A glutamate near the end of the target chain stands out at this binding site: in the starting model, two binder arginines form salt bridges with it while two aromatic rings press against it. The target is a LuxR-family regulatory protein from the Terrabacteria group, possibly just one domain, and the binder is a 114-residue nanobody. Every structure and binding effect here is computed, not measured.

Target sequence: MTRTGADIRALPPGADASLDRLSPREREVAALVTLGLSDREISDRLVISRRTAESHVAHILAKLGFTSRVQVAAHMTRCLEGLPKR

Starting nanobody: DVQLQESGGGLVQAGGSLRLSCAASGSISDLLVLGWWRQAPGKEREFVARIFANGGIRLADSVKGRFTISIDSAENTLALQMNRLKPEDTAVYYCFAFTSNKYWGQGTQVTVSS

Here is the predicted structure of the unmutated complex.
């Protein structure tokens, strides 16, 4: 599969397709969770309410089948580095 | 929407150095993850290096000690300093960025001759 210029539509081969199940905002929030930001810091960074940030985190957990932010961070790191899940 | 453009590739002899740059169309400080992948002819793309917005760096084992990834905020660029290059480093190098969407550059060829 060949990528086209600056308009890249997928992660590198080996990335978990689970990121495609997240909305664009949820992918952004998941990346911020990976950076170690709290819900407050996420709300400040994205200029949204803390309640909205908390909702995004809850939806990410549900969609990915995780129960903790640590699981999200580990998963995102593997996806962004192109490693297979497990 | 972010556009990425790599530069700095070329032909270099083994043991030499190159510095790749990746210019971003928007503010690079708004990007959460930045990195470099490479693809050699006939091989799958492989991870080279990434840097998180918080400064967290990871390099692939095959390039540790030889490559350095950095962000130049003043120039709004991501850089890859490649030292002690080997023929095995020959590949097209792609800049990658992530926030809500995934962004790739078009690639720059690096060729290391013995």
């Amino acid at each position: 599969m060949t990528r086209t210029g600056a308009d890249i539509r997928a992660l590198p081969p080996g990335a978990d397709a689970s990121l495609d199940r997240l909305s664009p905002r949820e992918r952004e929030v998941a990346a911020l969770v990976t950076l170690g930001l709290s819900d407050r810091e996420i709300s400040d960074r994205l200029v949204i309410s803390r309640r909205t940030a908390e909702s995004h985190v809850a939806h990410i957990l549900a969609k990915l089948g995780f129960t903790s932010r640590v699981q999200v961070a580990a998963h995102m790191t593997r996806c962004l580095e192109g490693l297979p899940k497990r | 929407d972010v556009q990425l453009q790599e530069s700095g590739g070329g032909l270099v002899q083994a043991g030499g150095s190159l510095r790749l740059s990746c210019a971003a169309s928007g503010s690079i400080s708004d990007l959460l993850v930045l990195g470099w992948w490479r693809q050699a002819p006939g091989k799958e793309r492989e991870f080279v290096a990434r840097i998180f917005a918080n400064g967290g760096i990871r390099l692939a084992d095959s390039v540790k000690g030889r490559f350095t990834i950095s962000i130049d905020s003043a120039e709004n660029t991501l850089a890859l300093q490649m030292n002690r290059l080997k023929p095995e480093d020959t590949a097209v190098y792609y800049c990658f960025a992530f926030t809500s969407n995934k962004y790739w550059g078009q690639g720059t060829q690096v060729t290391v001759s013995s």

Numbering runs sequentially along each chain, without an antibody scheme. That glutamate is the target's Glu81. Each mutant is compared with the working design, the best so far.

## S29L and L32Y

Suppose we keep only mutants with better predicted binding. Does S29L with L32Y, both in CDR1, qualify? It does, by a wide margin. The binder's Leu32 rested on the target's Leu32 and Leu35. Tyr32 hydrogen-bonds to the target's Glu28 and packs against Glu28, Ala31, Leu32 and Arg45, a mixed surface that plausibly suits a ring with a polar tip. Binder residue 29 only grazes the target's Arg45 either way. This mutant can't divide the credit, and both mutations carry forward.

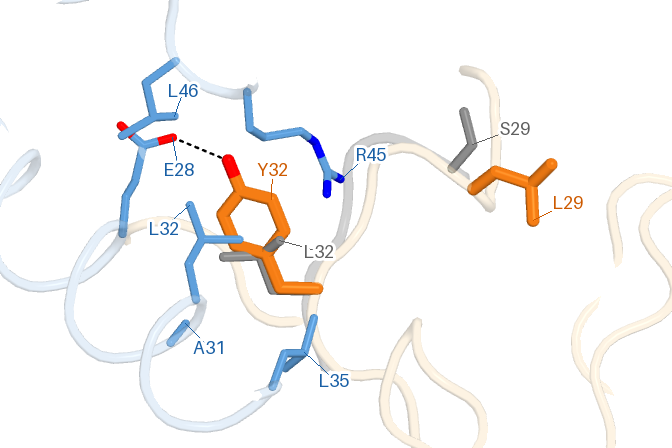
S29L and L32Y near target Glu28, Leu32 and Arg45, with old side chains gray, new ones orange and target residues blue. Dashes in these pictures mark polar contacts in a single prediction; the discussion ignores those that don't recur across predictions.

## N101M

Assume N101M is introduced in CDR3. Is binding predicted to drop? No, it's predicted to rise. Asn101 hydrogen-bonds to the target's Arg27, while Met101 makes no lasting contact, so the contacts don't explain the gain. Met101 joins the working design.

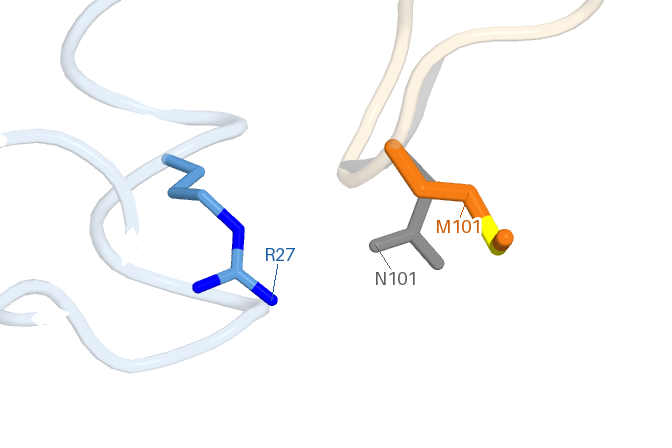
N101M beside target Arg27.

## F98Y

What does F98Y do to predicted affinity? It lowers it. Both rings at this CDR3 position lie against the target's Ala31, Met76 and Leu80. That patch is nonpolar, so the added hydroxyl may be shedding water without finding a partner. Phe98 stays.

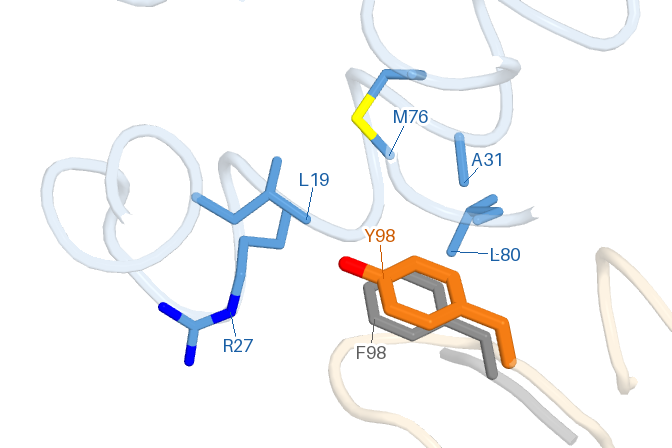
F98Y among target Ala31, Met76 and Leu80.

## Y32L

What does Y32L do to the modelled strength of the complex? It weakens it sharply. Leucine touches the target's Ala31, Leu32 and Leu35 but gives up the Glu28 hydrogen bond and the packing on Glu28 and Arg45. New contacts elsewhere, from binder Trp37 to target Pro12 and binder Phe96 to target Leu80, don't compensate. With Leu29 unchanged, this reversal shows that Tyr32 matters in its own right, and it stays.

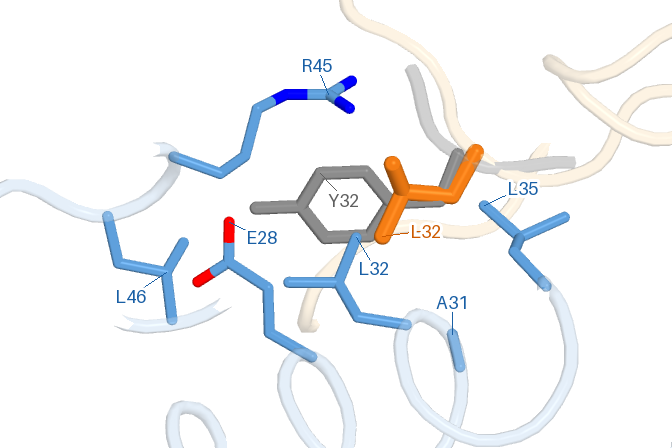
Y32L near target Glu28, Ala31, Leu32, Leu35 and Arg45.

## F96N

Does F96N make the binder less effective in the model? No, it's about equally effective. Phe96, in CDR3, only brushes the target's Leu80, and asparagine has no stable contact, so there seems little to lose. With no gain, Phe96 remains.

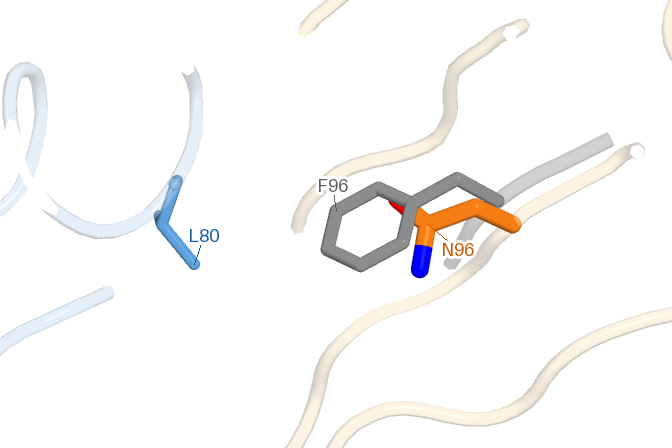
F96N beside target Leu80.

## T99W

If only predicted improvements make the cut, does T99W? It doesn't; modelled binding falls steeply. Thr99 sits in CDR3 just at the edge of the target's Arg27, Glu28 and Ala31. With tryptophan, the model can't place the binder reliably, perhaps because the large ring has no room. Thr99 is kept.

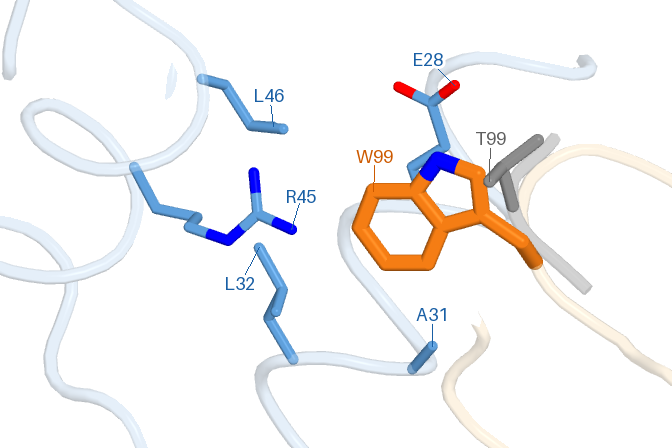
T99W near target Glu28, Ala31, Leu32 and Arg45.

## D30W

Suppose we put D30W into CDR1. Is binding expected to fall? Yes, it is. Both side chains merely skim the target's Arg45. Losing a negative charge near that arginine could cost some attraction, though no salt bridge is seen. Asp30 stays.

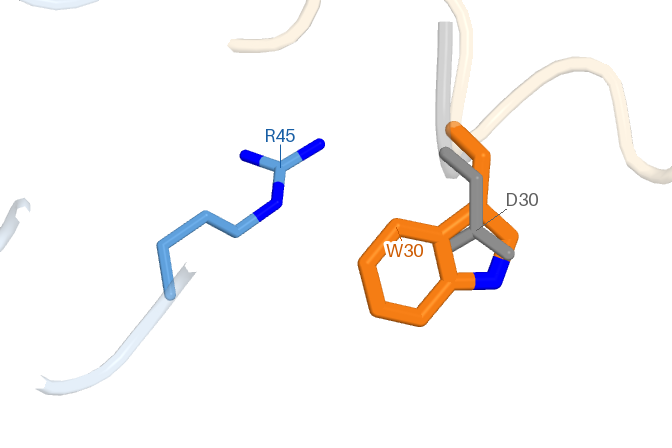
D30W beside target Arg45.

## N54M

How does N54M affect computed affinity? It lowers it greatly. Asn54, in CDR2, packs against the target's Leu35 and hydrogen-bonds to its backbone. Methionine's side chain can't replace that bond and hardly reaches Leu35 or Leu37, which probably explains the loss. The binder's Phe98 picks up the target's Leu19, but the mutant is dropped.

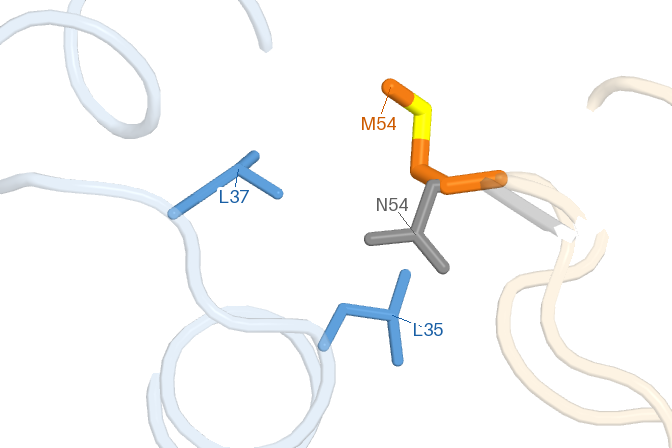
N54M near target Leu35 and Leu37.

## K102I

What does K102I do to the complex's predicted strength? It weakens it. Lys102, in CDR3, lightly touches the target's Leu11 and Leu19. Isoleucine packs properly on Leu11, but the binder shifts position, so the new contact may come at the expense of the overall fit. Lys102 remains.

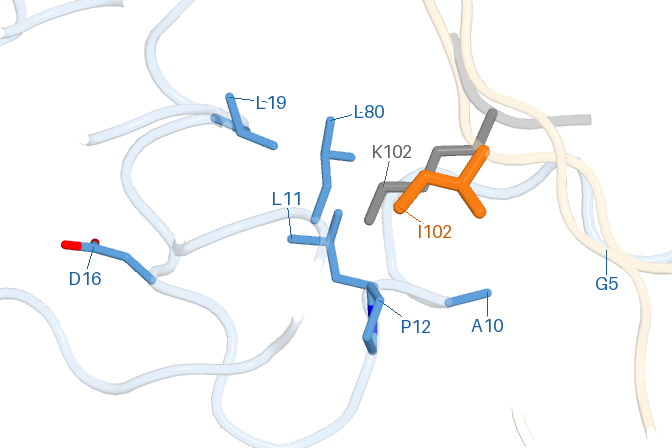
K102I near target Leu11, Leu19 and Leu80.

## S100V

Does S100V leave the binder less effective, as modelled? Yes, much less. Ser100, in CDR3, fits against the target's Pro24 and Glu28 and makes a backbone hydrogen bond to Arg27. Valine keeps the bond and Pro24 but loses Glu28. A branched, greasy side chain is probably a poor neighbor for that charged residue, and Ser100 stays.

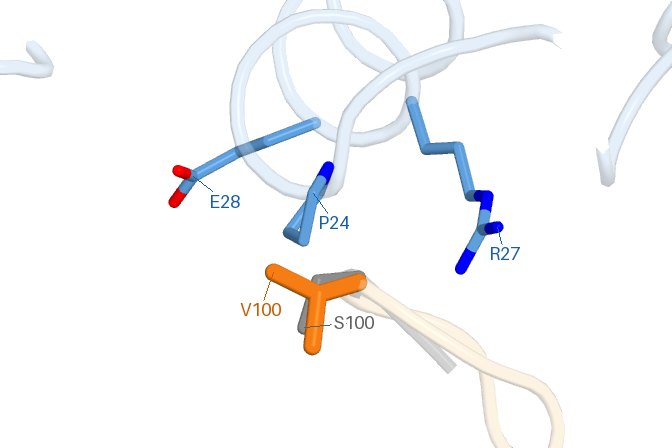
S100V among target Pro24, Arg27 and Glu28.

## L29I and F52L

Does L29I with F52L earn a place by improving predicted binding? No, it falls a long way. In the working design, Leu29 makes a backbone hydrogen bond to the target's Arg45, while Ile29 has no persistent contact. In CDR2, Phe52 covers the target's Thr34 and Leu35, while Leu52 keeps only Leu35. The binder moves, bringing its Tyr32 onto Leu35 too. Either mutation could be responsible, and neither is kept.

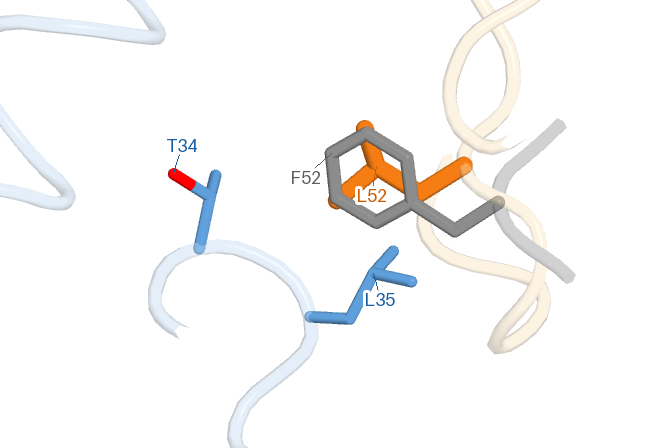
F52L beside target Thr34 and Leu35.

## F52H and A53M

Assume F52H and A53M enter CDR2 together. Is binding predicted to drop? Yes, severely. Phe52 lies on the target's Thr34 and Leu35, with Ala53 just brushing Leu35, but the mutant has no dependable binding position. A more polar ring or a bulkier neighbor could each upset the fit. Both are discarded.

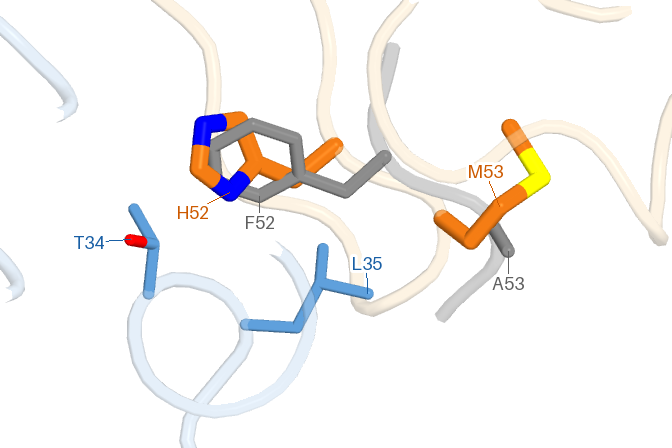
F52H and A53M near target Thr34 and Leu35.

## T99S

What does T99S do to predicted affinity? Nothing meaningful. Serine stays in faint contact with the target's Arg27 and Glu28, losing only threonine's light touch on Ala31. Set beside the tryptophan result, this suggests that the position mainly needs to be small. Thr99 remains.

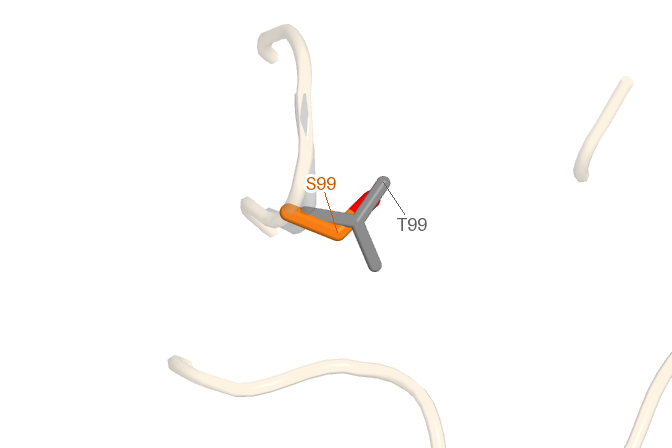
T99S, with no target residue close enough to be drawn.

## F52Y

What does F52Y do to the computed strength of the complex? It strengthens it. Tyrosine keeps phenylalanine's packing on the target's Leu35, loses Thr34 and shows no new hydrogen bond, so the contacts leave the benefit unexplained. Tyr52 enters the working design.

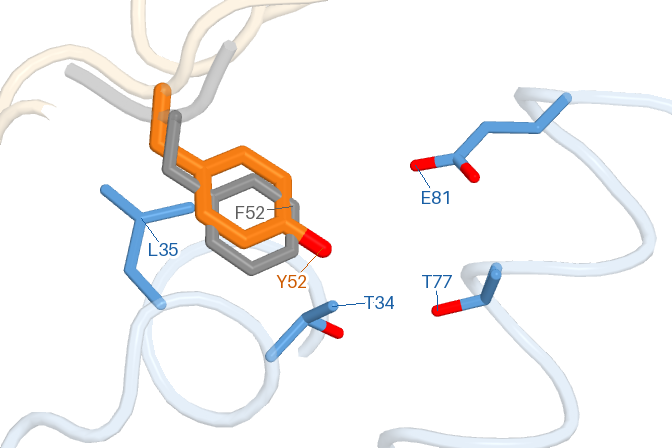
F52Y near target Thr34, Leu35, Thr77 and Glu81.

## Y52T

Is the binder predicted to be less effective with Y52T? Yes, far less. Threonine still meets the target's Leu35, but the binder settles differently. A hydroxyl alone is apparently not enough, and the broad ring may help hold the orientation. Tyr52 stays.

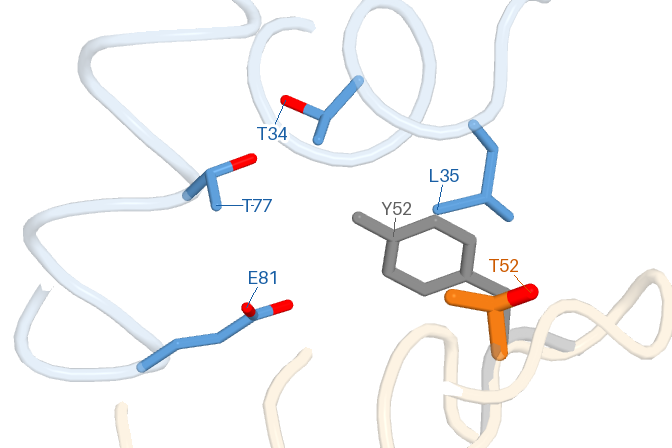
Y52T near target Thr34, Leu35, Thr77 and Glu81.

## F98L

Does F98L qualify as a predicted improvement? It doesn't; the loss is large. Phe98 now spans the target's Arg27, Ala31, Met76 and Leu80, while leucine reaches only Leu80. The binder shifts: its framework Trp37 gains the target's Pro12 and Gly82, and its own Arg45 bonds to the target's Ala10 backbone. Meanwhile, binder Asn54 stops packing on Leu35, and binder Lys102 loses a hydrogen bond to the target's Cys79 backbone. Together with F98Y, this suggests the patch needs a full, nonpolar ring. Phe98 is retained.

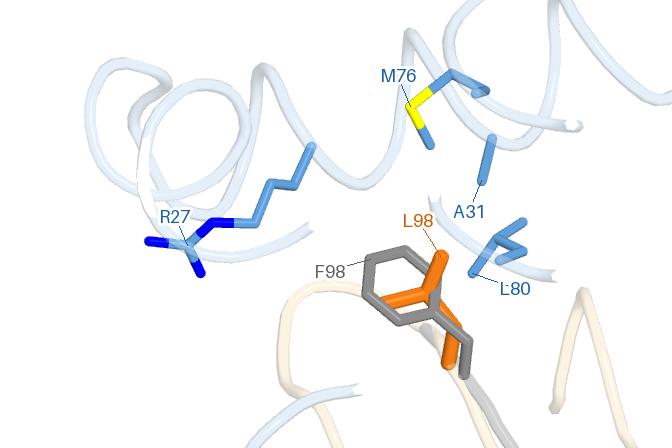
F98L among target Arg27, Ala31, Met76 and Leu80.

## Y52L

Suppose Y52L is introduced. Is binding expected to drop? Yes, steeply. Where tyrosine packs on the target's Leu35, leucine only grazes it and Thr34. The binder slips, bringing its Ala53 onto Leu35 and its Trp37 onto the target's Gly82, but breaking Leu29's backbone bond to the target's Arg45. Being hydrophobic doesn't seem sufficient here, and Tyr52 stays.

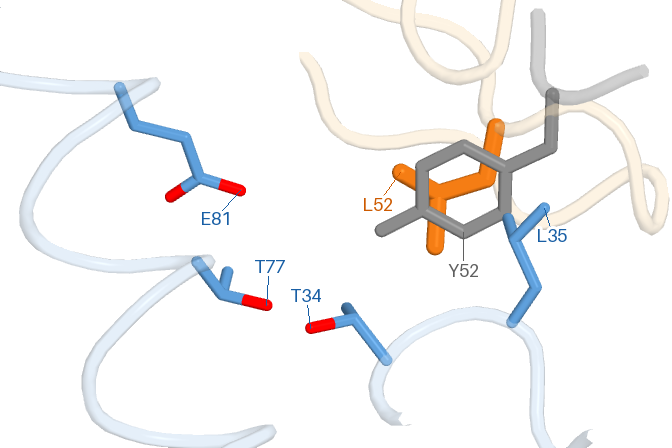
Y52L near target Thr34, Leu35, Thr77 and Glu81.

## F96V

What does F96V do to modelled affinity? It lowers it drastically, leaving no trustworthy arrangement of the complex. Phe96 hardly meets the target's Leu80, and asparagine was tolerated here, so lost contact can't explain this. Valine's branching might disturb the base of CDR3, but that is a guess. Phe96 stays.

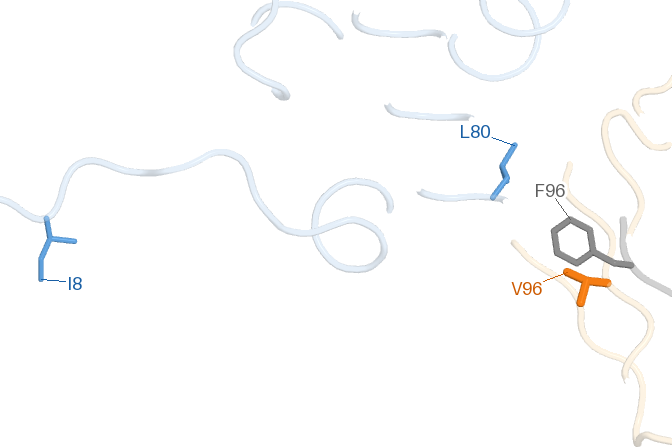
F96V near target Ile8 and Leu80.

## Y32H and Y52I

What do Y32H and Y52I do to the complex's predicted strength? They weaken it greatly. His32 keeps most of tyrosine's contacts, losing the target's Ala31 and adding a hydrogen bond to its Arg45. Ile52, like tyrosine, packs on the target's Leu35. But the binder moves: its Leu31 gains a backbone bond to the target's Arg45 and its Val33 meets Leu35, while Asn54 loses both its bond and its packing there. The other losses at position 52 make isoleucine a suspect, though histidine isn't tested alone. Neither is kept.

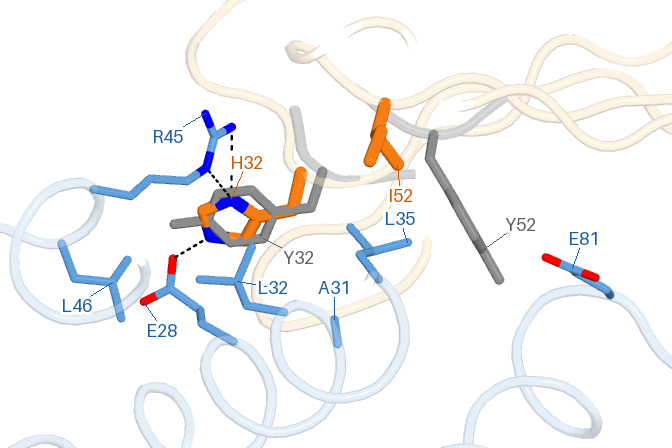
Y32H and Y52I near target Glu28, Leu32, Leu35 and Arg45.

## What this target wants

The best design carries S29L, L32Y, F52Y and N101M. Its predicted binding is far better than the start's, and its interface is confidently modelled.

Final nanobody: DVQLQESGGGLVQAGGSLRLSCAASGSILDLYVLGWWRQAPGKEREFVARIYANGGIRLADSVKGRFTISIDSAENTLALQMNRLKPEDTAVYYCFAFTSMKYWGQGTQVTVSS

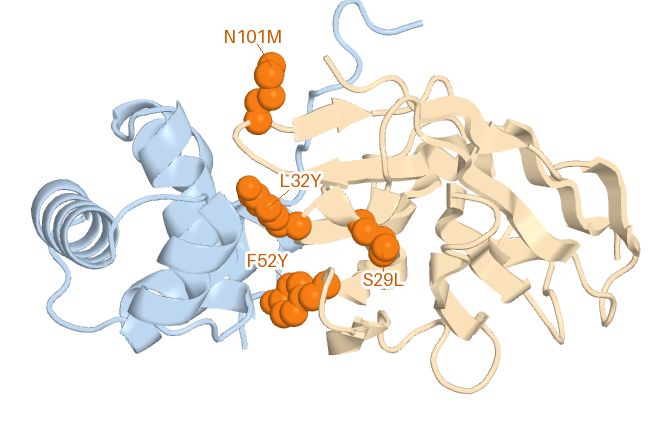
The final complex, with the target pale blue, the binder pale orange and side chains that differ from the start as orange spheres.

The predictions favor three aromatic anchors on the binder: Tyr32 against the target's Glu28, Ala31, Leu32 and Arg45; Tyr52 on its Leu35; and Phe98, with no hydroxyl, on its Ala31, Met76 and Leu80. They also favor small polar residues in between, with binder Asn54 bonding to the target's Leu35 backbone and binder Ser100 beside its Pro24, Arg27 and Glu28. Binder Trp37, Phe47, Arg50 and Arg58 surround the target's Glu81, though none is mutated here, so their importance is untested.

Elsewhere on the binder, the models prefer methionine to asparagine at 101 for unclear reasons, and threonine or serine at 99. They argue against bulk at 99, valine at 96, hydrophobic replacements for Asp30, Asn54, Ser100 or Lys102, and above all trading an anchoring ring for a smaller aliphatic side chain.